The target is a PaaI family thioesterase from Cupriavidus, and the binder is an antibody Fv. The site is a stretch of beta sheet rich in charged side chains, together with a neighbouring helix. Every structure and binding outcome here is computed, and none is measured.

Target sequence: MSESADWQQRISIVLALPLNVYIGLAWEGSKGGVARTGFVVKQEHLALGSLHAAMLYAAMEATCLFALLPAMGKEDHAVTHDFHASVMRAIGLGETCEIEARVVKHGRSLAFVDAGATAAGNLVATARVTKSIV

Starting design: VH: QVQLQESGPGLVKPSETLSLTCAVSGYSINGDYDWGWIRQPPGKGLEWIGSIFGNGRANYNPSLKSRVTISVDTSKNQFSLKLSSVTAADTAVYYCAGRGGTDFSIGNWGQGTLVTVSS VL: QSVLTQPPSVSAAPGQKVTISCSGSSSIIERNWVSWYQQLPGTAPKKLIYDNNKRESGIPDRFSGSKSGTSATLGITGLQTGDEADYYCGTTPQSSRTVFGGGTKLEIK

Co-folded model of the target and the binder:
């Protein structure tokens, strides 16, 4: 294709938001209700010597949106109403955090998306995100 | 259409660094593609080495990660591979490859270049 | 040892059909999309099948793919001598890491 699809442009806009730039979030693809992203833990991301959990929350939330965007209408927006996350492992400086989100259900007004984060192949966090489609 | 062409020395001495470049034509390297390197030892199967997005984010095969660097040169529309501390086991045909952000499969392959590691 | 298992070789006569299997774990096959690549002698691989069962542009409909659970299959009907090649399955789990099967040599007798 010679041009990016509308939803691909929306992903680029979200990646350019200051929070996601600060994280260093990279989009690695979206297809069939699945999206993948990643980032490298930097010094400014640390709390008490390991990755601040909020970095994972923000990255997982964004990745859930990237899983939904290909199937969303051009005029639709997704607003997060519920975010539940558990962080099970610490991640250190220089480690790569890898995130995958999978749409569970894309209803007319609500969408439900699961996300997982891994580092070096080990599960470090999970989230369930509920989005309102407006 | 996206076209990929490998270049670099075909002979590398043991313990030195293997260095290859892939020229991309028909698409901007800054696009939403994931640009990769894959190798195939003679008579053997395919092994993914790593890949890089146009923004510089790279992913590497864990078995090679300590020795591999992939880089992008946006001004030349090229990406590159450096593999350090090579041994005879690194003798292979090296392919550059491309994968679009809407596809989790490799859609574009270079012709491949044989690199022999020998004294 | 490849994390995706393929038979080392299959053979058949012109006009016949073959299937090539590809098996792995749930995290490698079931949760991902399977692709198939053809490598003719002396050439680079090319994509035949993506998204488990979709043919790449220009690939004849005698090539087909399927996936069930942790197993995927490439089917080739109406075999021609030009189909003699190595065939690889592949998936791309997280981190853009592409994983290939060990390859299957198709011999046409």
């Amino acid at each position: 294709m010679s041009e990016s699809a509308d939803w691909q442009q929306r992903i680029s806009i979200v990646l350019a938001l200051p929070l996601n730039v600060y994280i260093g979030l990279a989009w690695e693809g979206s297809k069939g209700g699945v999206a993948r992203t990643g980032f490298v833990v930097k010094q400014e991301h640390l709390a008490l010597g390991s990755l601040h959990a909020a970095m994972l929350y923000a990255a997982m939330e964004a990745t859930c949106l990237f899983a939904l965007l290909p199937a969303m209408g051009k005029e639709d927006h997704a607003v997060t109403h519920d975010f539940h996350a558990s962080v099970m492992r610490a991640i250190g400086l220089g480690e790569t955090c890898e995130i995958e989100a999978r749409v569970v259900k894309h209803g007319r007004s609500l969408a439900f998306v699961d996300a997982g984060a891994t580092a070096a192949g080990n599960l470090v966090a999970t989230a369930r995100v509920t989005k309102s489609i407006v | 259409q996206v076209q990929l062409q490998e270049s670099g020395p075909g002979l590398v001495k043991p313990s030195e660094t293997l260095s290859l470049t892939c020229a991309v034509s028909g698409y901007s390297i800054n696009g939403d593609y994931d640009w990769g390197w894959i190798r195939q030892p003679p008579g053997k199967g395919l092994e993914w080495i790593g890949s890089i997005f146009g923004n510089g984010r790279a992913n590497y095969n864990p078995s090679l990660k300590s020795r591999v660097t992939i880089s992008v040169d946006t001004s030349k529309n090229q990406f590159s591979l450096k593999l350090s501390s090579v041994t005879a086991a690194d003798t292979a045909v090296y392919y550059c490859a491309g994968r679009g952000g809407t596809d989790f499969s490799i859609g574009n392959w270079g012709q491949g270049t044989l690199v022999t590691v020998s004294s | 040892q490849s994390v995706l298992t393929q038979p080392p070789s299959v053979s058949a006569a012109p006009g016949q059909k073959v299937t090539i299997s590809c098996s792995g774990s749930s995290s490698i096959i079931e949760r991902n999309w399977v692709s198939w690549y053809q490598q003719l002698p002396g050439t680079a691989p090319k994509k035949l099948i993506y998204d488990n069962n979709k043919r790449e542009s220009g690939i004849p409909d005698r090539f087909s793919g399927s996936k069930s659970g942790t197993s995927a299959t490439l089917g080739i009907t109406g075999l021609q001598t030009g189909d003699e090649a190595d065939y690889y399955c592949g998936t791309t789990p997280q981190s853009s890491r592409t994983v290939f099967g060990g390859g299957t040599k198709l011999e046409i007798k």

Binder residues carry H: or L: for the heavy or light chain, and target residues have no prefix. Numbering runs sequentially along each chain, not by an antibody scheme.

At the start, CDR-H3 lies along Gly29 to Lys31 and reaches Trp7 on the helix, while CDR-H2 faces Glu28. The light chain meets Lys31, Arg36 and the strand bearing Glu98, Glu100 and Arg102. Each mutant is made from, and compared with, the best design so far, called the parent.

## Mutant 1

H:Arg57His, H:Phe104Tyr and L:Ser96Tyr come together. H:Arg57 forms a salt bridge with Glu28 and rests against Ala26, Gly38 and Phe39. H:Phe104 covers Gly29 to Lys31 and Arg36, and L:Ser96 grazes Glu28.

Predicted binding is sharply reduced. The mutant cannot be placed reliably on the target, so no single mutation can be blamed, though histidine probably lacks the reach and charge for the salt bridge.

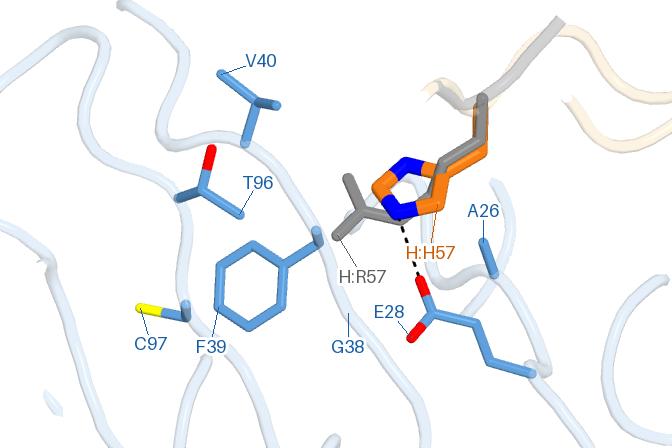
H:Arg57His near Ala26, Glu28 and Gly38, with the old side chain gray, the new one orange and target residues blue. Only one of the repeated predictions is pictured each time, with dashes for its possible hydrogen bonds; the text counts only contacts that most of the models share.

## Mutant 2

The mutations are H:Asn55Thr, H:Asp103Glu and L:Gln94Leu. H:Asn55 only brushes Ala26, as H:Asp103 does Lys31, while L:Gln94 hydrogen-bonds to Thr118.

The predicted effect is positive, and this becomes the parent. H:Glu103 now forms a salt bridge with Lys31, L:Leu94 makes a backbone hydrogen bond to Arg36, and H:Thr55 has no stable partner. Nearby, H:Arg99 gains a hydrogen bond to the Glu28 backbone. Glutamate's extra methylene plausibly brings its charge within reach of the lysine, but its contribution is not isolated.

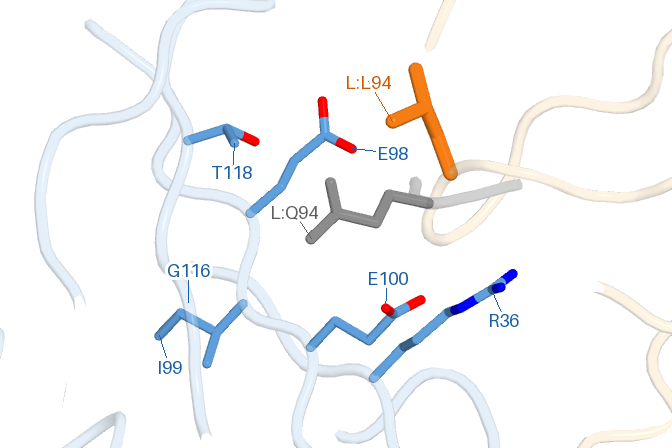
L:Gln94Leu among Arg36, Glu98, Glu100 and Thr118.

## Mutant 3

H:Phe53Trp enlarges a CDR-H2 ring that lies against Trp27 and Glu28.

Predicted binding is essentially unchanged, so the parent stays. The indole keeps only Glu28, and neighbouring residues trade some contacts for others, apparently with no net benefit.

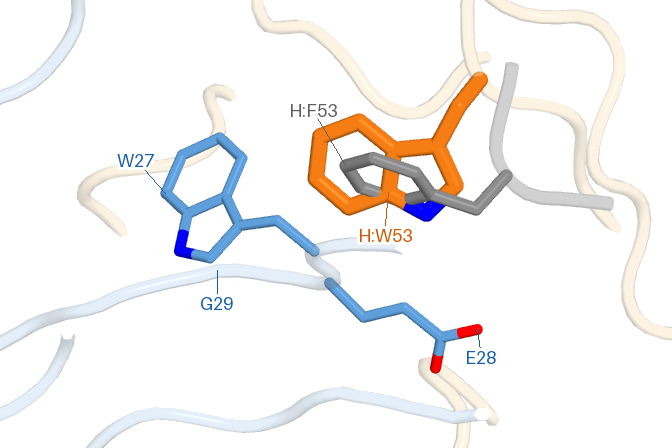
H:Phe53Trp beside Trp27, Glu28 and Gly29.

## Mutant 4

H:Gly101Leu adds a side chain to a CDR-H3 residue whose backbone hydrogen-bonds to the backbone of Ser30.

Predicted binding is greatly improved, and the mutation is carried forward. The leucine keeps that bond and settles against Trp27 and Glu28. It likely buries surface that glycine left open, and may also stiffen the loop.

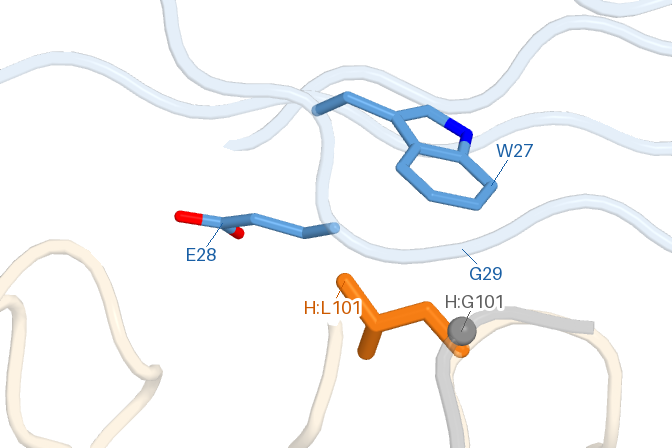
H:Gly101Leu with Trp27, Glu28 and Gly29.

## Mutant 5

L:Leu94Pro alters a CDR-L3 residue that now touches Arg36, Glu98 and Glu100.

The predicted effect is neutral, and leucine is retained. Proline contacts only Arg36, which suggests that leucine's contact with the glutamates is worth little.

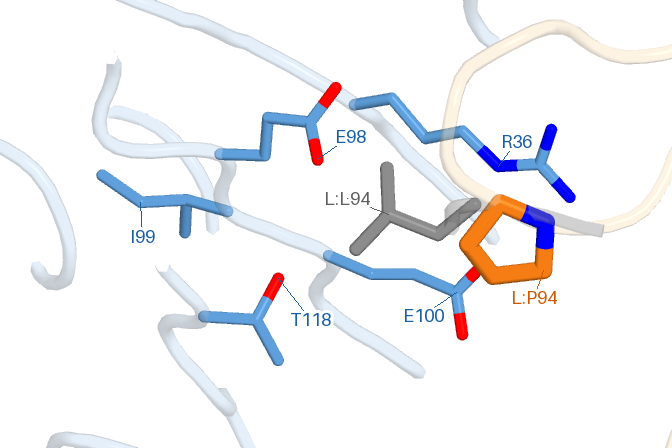
L:Leu94Pro near Arg36, Glu98 and Glu100.

## Mutant 6

L:Arg31Tyr is paired with L:Asp51Asn. In CDR-L1, L:Arg31 forms a salt bridge with Glu100 and a backbone hydrogen bond to Arg102, lying against it despite their like charges. In CDR-L2, L:Asp51 pairs with Lys31.

The combination is expected to hurt badly, and no trustworthy binding mode emerges. Neutralising both salt bridges is a plausible cause, though their shares cannot be separated.

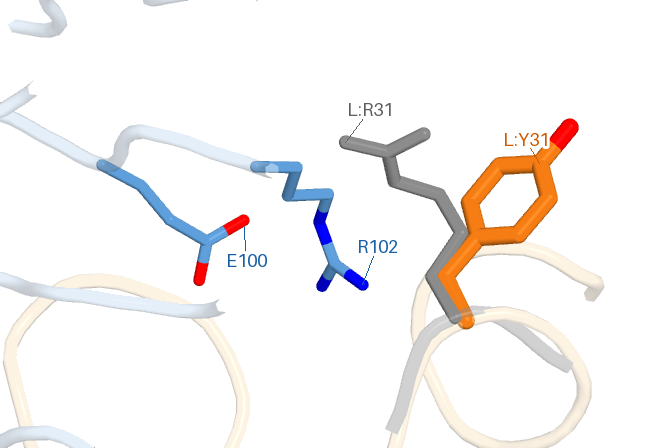
L:Arg31Tyr, laid onto the parent's pose, beside Glu100 and Arg102.

## Mutant 7

This mutant combines H:Arg57Leu, L:Pro93Leu and L:Ser96Asn. In the parent, H:Arg57 bridges Glu28 and Glu98 and touches Val40 and Thr96. L:Pro93 skims Arg36, and L:Ser96 has no consistent contact.

The predicted effect is strongly negative. H:Leu57 reaches only Gly38, while L:Leu93 makes a backbone hydrogen bond to Arg36 and L:Asn96 meets Glu28. Removing the positive charge between two glutamates seems the likeliest cost.

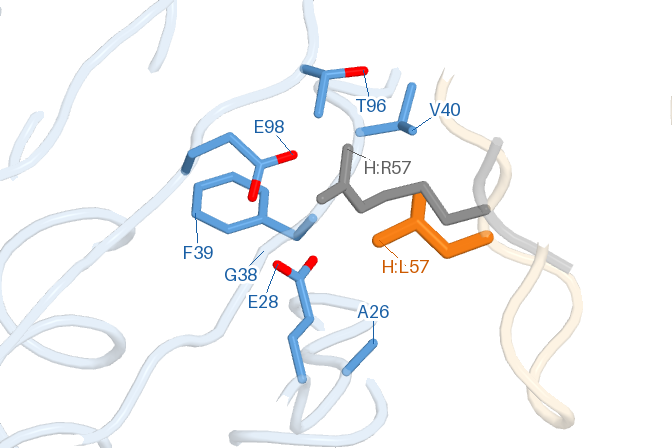
H:Arg57Leu among Glu28, Gly38, Val40, Thr96 and Glu98.

## Mutant 8

H:Phe104Ser joins L:Arg31Tyr and L:Leu94Phe. The H:Phe104 ring spans Gly29 to Lys31, Val34 and Arg36. L:Arg31 pairs with Glu100, and L:Leu94 lies across Arg36, Glu98 and Glu100.

Predicted binding is much reduced, and the Fv's position becomes uncertain. Serine could hardly fill the space the ring leaves, but the light-chain mutations may contribute too.

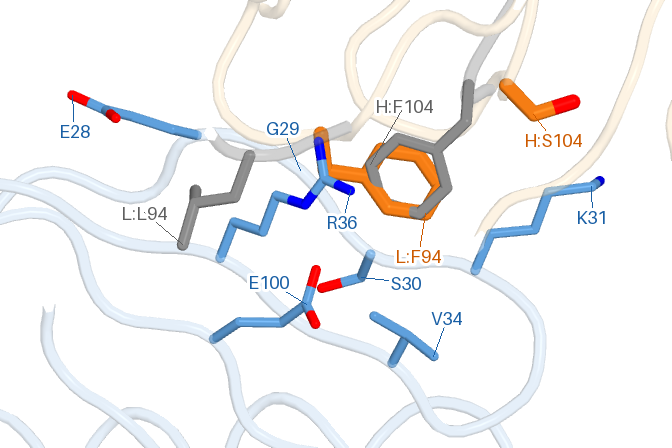
L:Leu94Phe and H:Phe104Ser, laid onto the parent's pose, with Gly29, Lys31, Val34, Arg36 and Glu100.

## Mutant 9

H:Phe104Val, on its own, puts a small branched side chain in place of the ring over Gly29 to Lys31, Val34 and Arg36.

This is expected to hurt severely, and it leaves no dependable model of the complex. Hydrophobicity alone is evidently not enough here. Because Gly29 has no side chain, it probably offers a flat floor that a ring can cover and valine cannot.

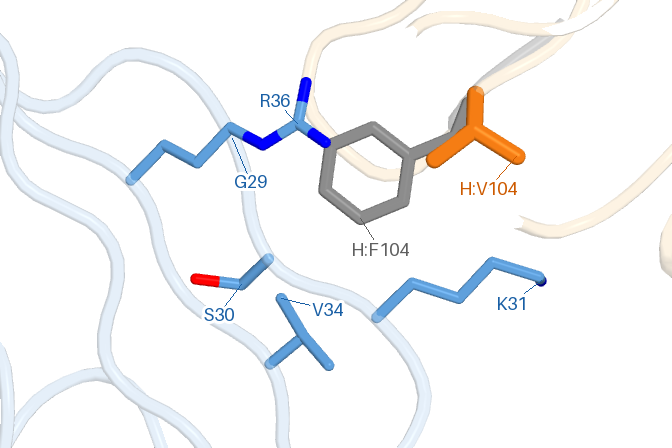
H:Phe104Val, laid onto the parent's pose, with Gly29, Ser30, Lys31, Val34 and Arg36.

## Mutant 10

L:Arg31Trp and L:Leu94Lys replace, respectively, the salt-bridge partner of Glu100 and the leucine beside Arg36, Glu98 and Glu100.

The predicted effect is negative. Tryptophan keeps the backbone bond to Arg102 but cannot pair with Glu100. The lysine engages neither glutamate and merely grazes Arg36 and Thr118, so the mutant seems to give up contacts without forming a new charge pair.

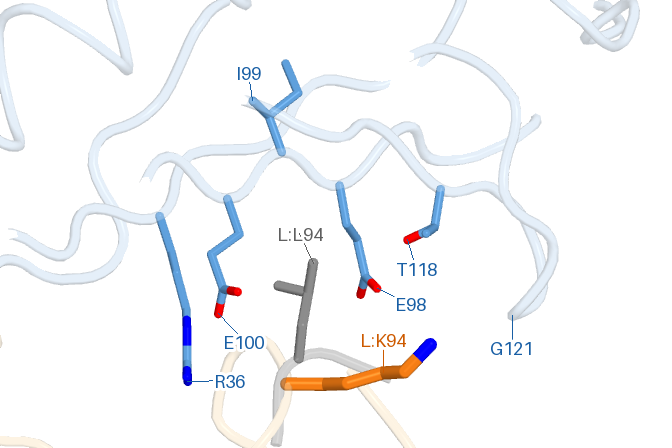
L:Leu94Lys near Arg36, Glu98, Glu100 and Thr118.

## Mutant 11

Here H:Leu101Phe accompanies L:Thr92Ile. H:Leu101 sits against Trp27 and Glu28, and L:Thr92 binds Arg36 through its backbone.

Predicted binding is about the same, and neither mutation is kept. Both positions preserve their backbone hydrogen bonds, and the phenylalanine extends to Gly29. Leucine may already cover most of the useful surface.

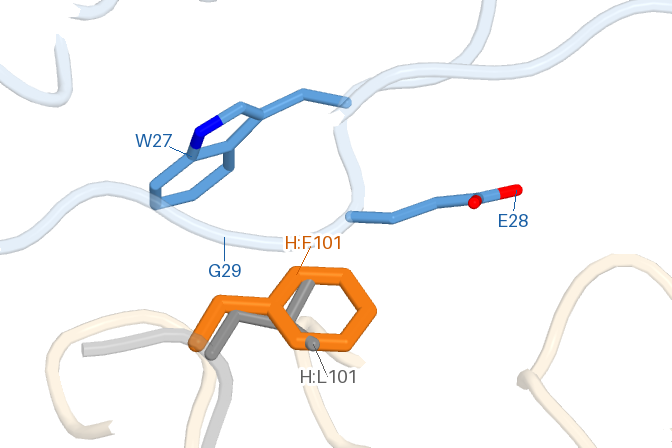
H:Leu101Phe beside Trp27, Glu28 and Gly29.

## Mutant 12

H:Phe104Leu replaces the ring over the Gly29 patch, while L:Ser95Ala changes a residue in faint contact with Glu98 and Gly121.

Predicted binding is reduced. H:Leu104 holds only Lys31, and the adjacent H:Glu103 loses its salt bridge, although L:Ala95 picks up Arg36. The result fits a need for a broad ring at H:104.

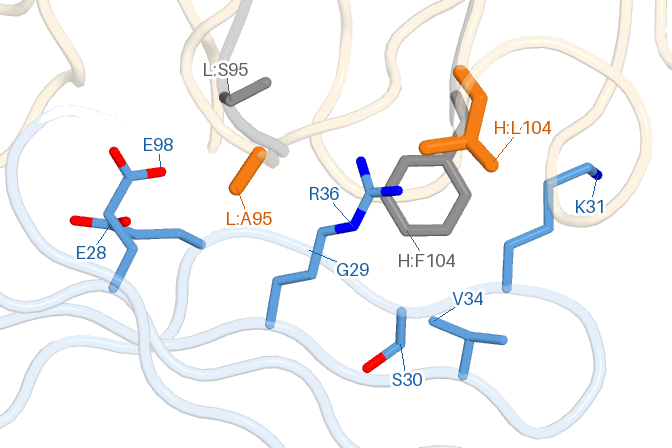
H:Phe104Leu and L:Ser95Ala with Gly29, Lys31, Val34, Arg36 and Glu98.

## Mutant 13

H:Thr102Ile and H:Phe104Val both fall in CDR-H3, where the threonine touches Trp7 and the phenylalanine covers the Gly29 patch.

A large negative effect is predicted. Isoleucine adds Trp27, but valine reaches only Lys31, and the H:Glu103 salt bridge again disappears. Valine alone is similarly damaging in mutant 9, so it probably accounts for the loss.

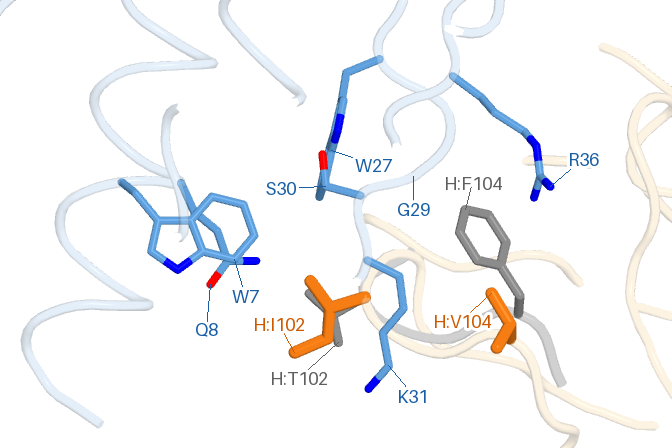
H:Thr102Ile and H:Phe104Val with Trp7, Trp27, Gly29, Lys31 and Arg36.

## Mutant 14

The pair is H:Arg99Lys and L:Leu94Phe. H:Arg99 just reaches Glu28 in this parent, and L:Leu94 contacts Arg36, Glu98 and Glu100.

Together they are expected to hurt. The lysine finds no lasting contact, while the phenylalanine leaves Arg36 to lie along Glu98 to Glu100 and Thr118. These contacts do not clearly explain the decline.

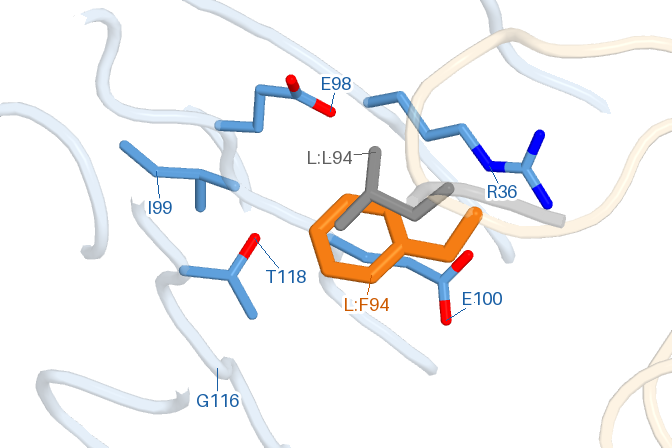
L:Leu94Phe with Arg36, Glu98, Ile99, Glu100 and Thr118.

## Mutant 15

H:Thr55Leu and H:Thr102Leu replace threonines that rest on Ala26 and Trp7, respectively.

Predicted binding is steeply reduced. H:Leu55 loses Ala26, yet H:Leu102 spreads over Trp7, Gln8 and Trp27. The contacts do not account for so large a drop, though the bulkier side chains might disturb the loops.

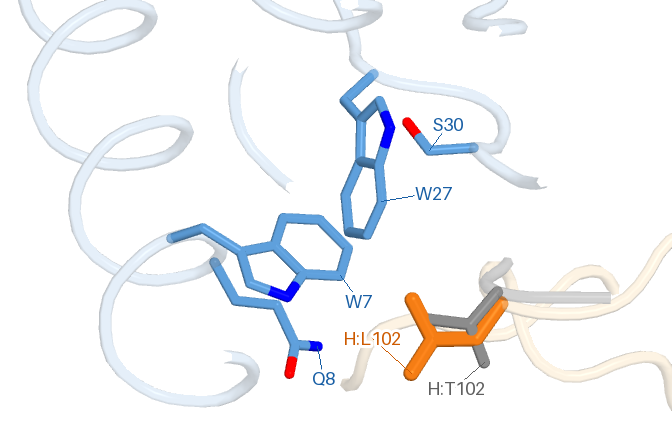
H:Thr102Leu near Trp7, Gln8, Trp27 and Ser30.

## Mutant 16

H:Phe53Leu, L:Arg31Gln and L:Leu94Phe are made together. H:Phe53 leans on Glu28, L:Arg31 engages Glu100 and Arg102, and L:Leu94 touches Arg36, Glu98 and Glu100.

Predicted binding is roughly unchanged, and the parent stands. H:Leu53 and L:Phe94 make only glancing contacts, while H:Asp32 gains a hydrogen bond to Gln8. L:Gln31 keeps the backbone bond to Arg102 without the Glu100 salt bridge. That bridge thus looks dispensable here, perhaps because the repulsion from Arg102 goes with it.

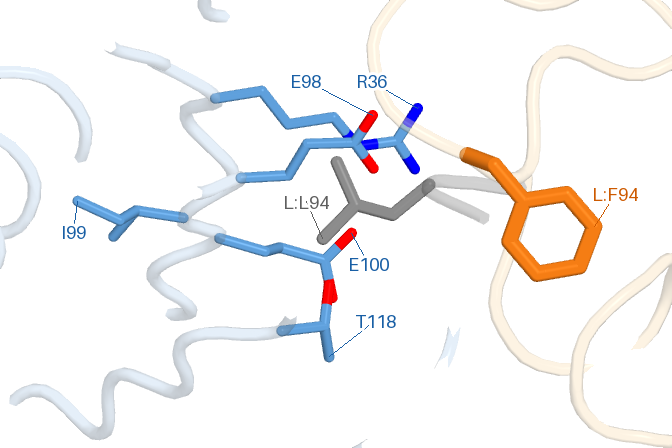
L:Leu94Phe beside Arg36, Glu98, Glu100 and Thr118.

## Mutant 17

H:Phe53Leu now comes with L:Pro93Leu. The phenylalanine lies against Glu28, and the proline skims Arg36.

The predicted effect is positive, and both mutations are kept. Neither leucine does more than brush the target, but H:Asp32 hydrogen-bonds to Gln8, and H:Arg57 gains Ala26 and a hydrogen bond to the Gly38 backbone. The benefit may be indirect, with a smaller H:53 letting its neighbours settle, though neither mutation is tested alone.

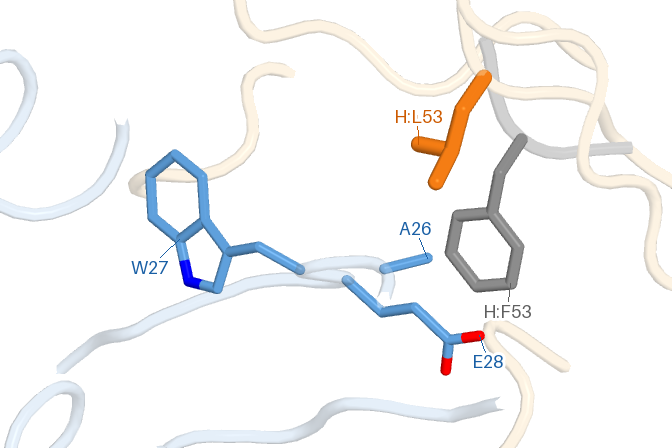
H:Phe53Leu beside Ala26, Trp27 and Glu28.

## What this target wants

Mutant 17 is the best design overall, with predicted binding greatly improved over the start. It carries H:Phe53Leu, H:Asn55Thr, H:Gly101Leu, H:Asp103Glu, L:Pro93Leu and L:Gln94Leu.

Final design: VH: QVQLQESGPGLVKPSETLSLTCAVSGYSINGDYDWGWIRQPPGKGLEWIGSILGTGRANYNPSLKSRVTISVDTSKNQFSLKLSSVTAADTAVYYCAGRGLTEFSIGNWGQGTLVTVSS VL: QSVLTQPPSVSAAPGQKVTISCSGSSSIIERNWVSWYQQLPGTAPKKLIYDNNKRESGIPDRFSGSKSGTSATLGITGLQTGDEADYYCGTTLLSSRTVFGGGTKLEIK

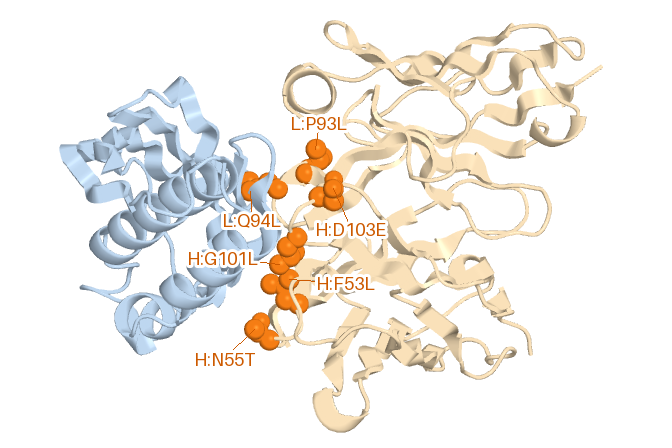
The final complex, with the target pale blue, the binder pale orange and side chains that differ from the start as orange spheres.

The predictions favor a CDR-H3 that covers the strand from Trp27 to Lys31. The firmest evidence, from single mutations, supports phenylalanine at H:104 and a sizeable hydrophobic side chain at H:101, where leucine suffices and the backbone pairs with Ser30.

Around that core, they favor complementary charges: H:Arg57 between Glu28 and Glu98, and H:Glu103 and L:Asp51 at Lys31. This evidence is softer because it comes from combined mutations. L:31 can be arginine or, in one combination, glutamine. L:94 accepts leucine or proline, and H:53 needs no aromatic ring.

The changes to avoid, by these predictions, are shrinking H:Phe104 and, less certainly, removing the charge at H:57 or L:51, placing an aromatic at L:31, or swapping both threonines at H:55 and H:102 for leucine.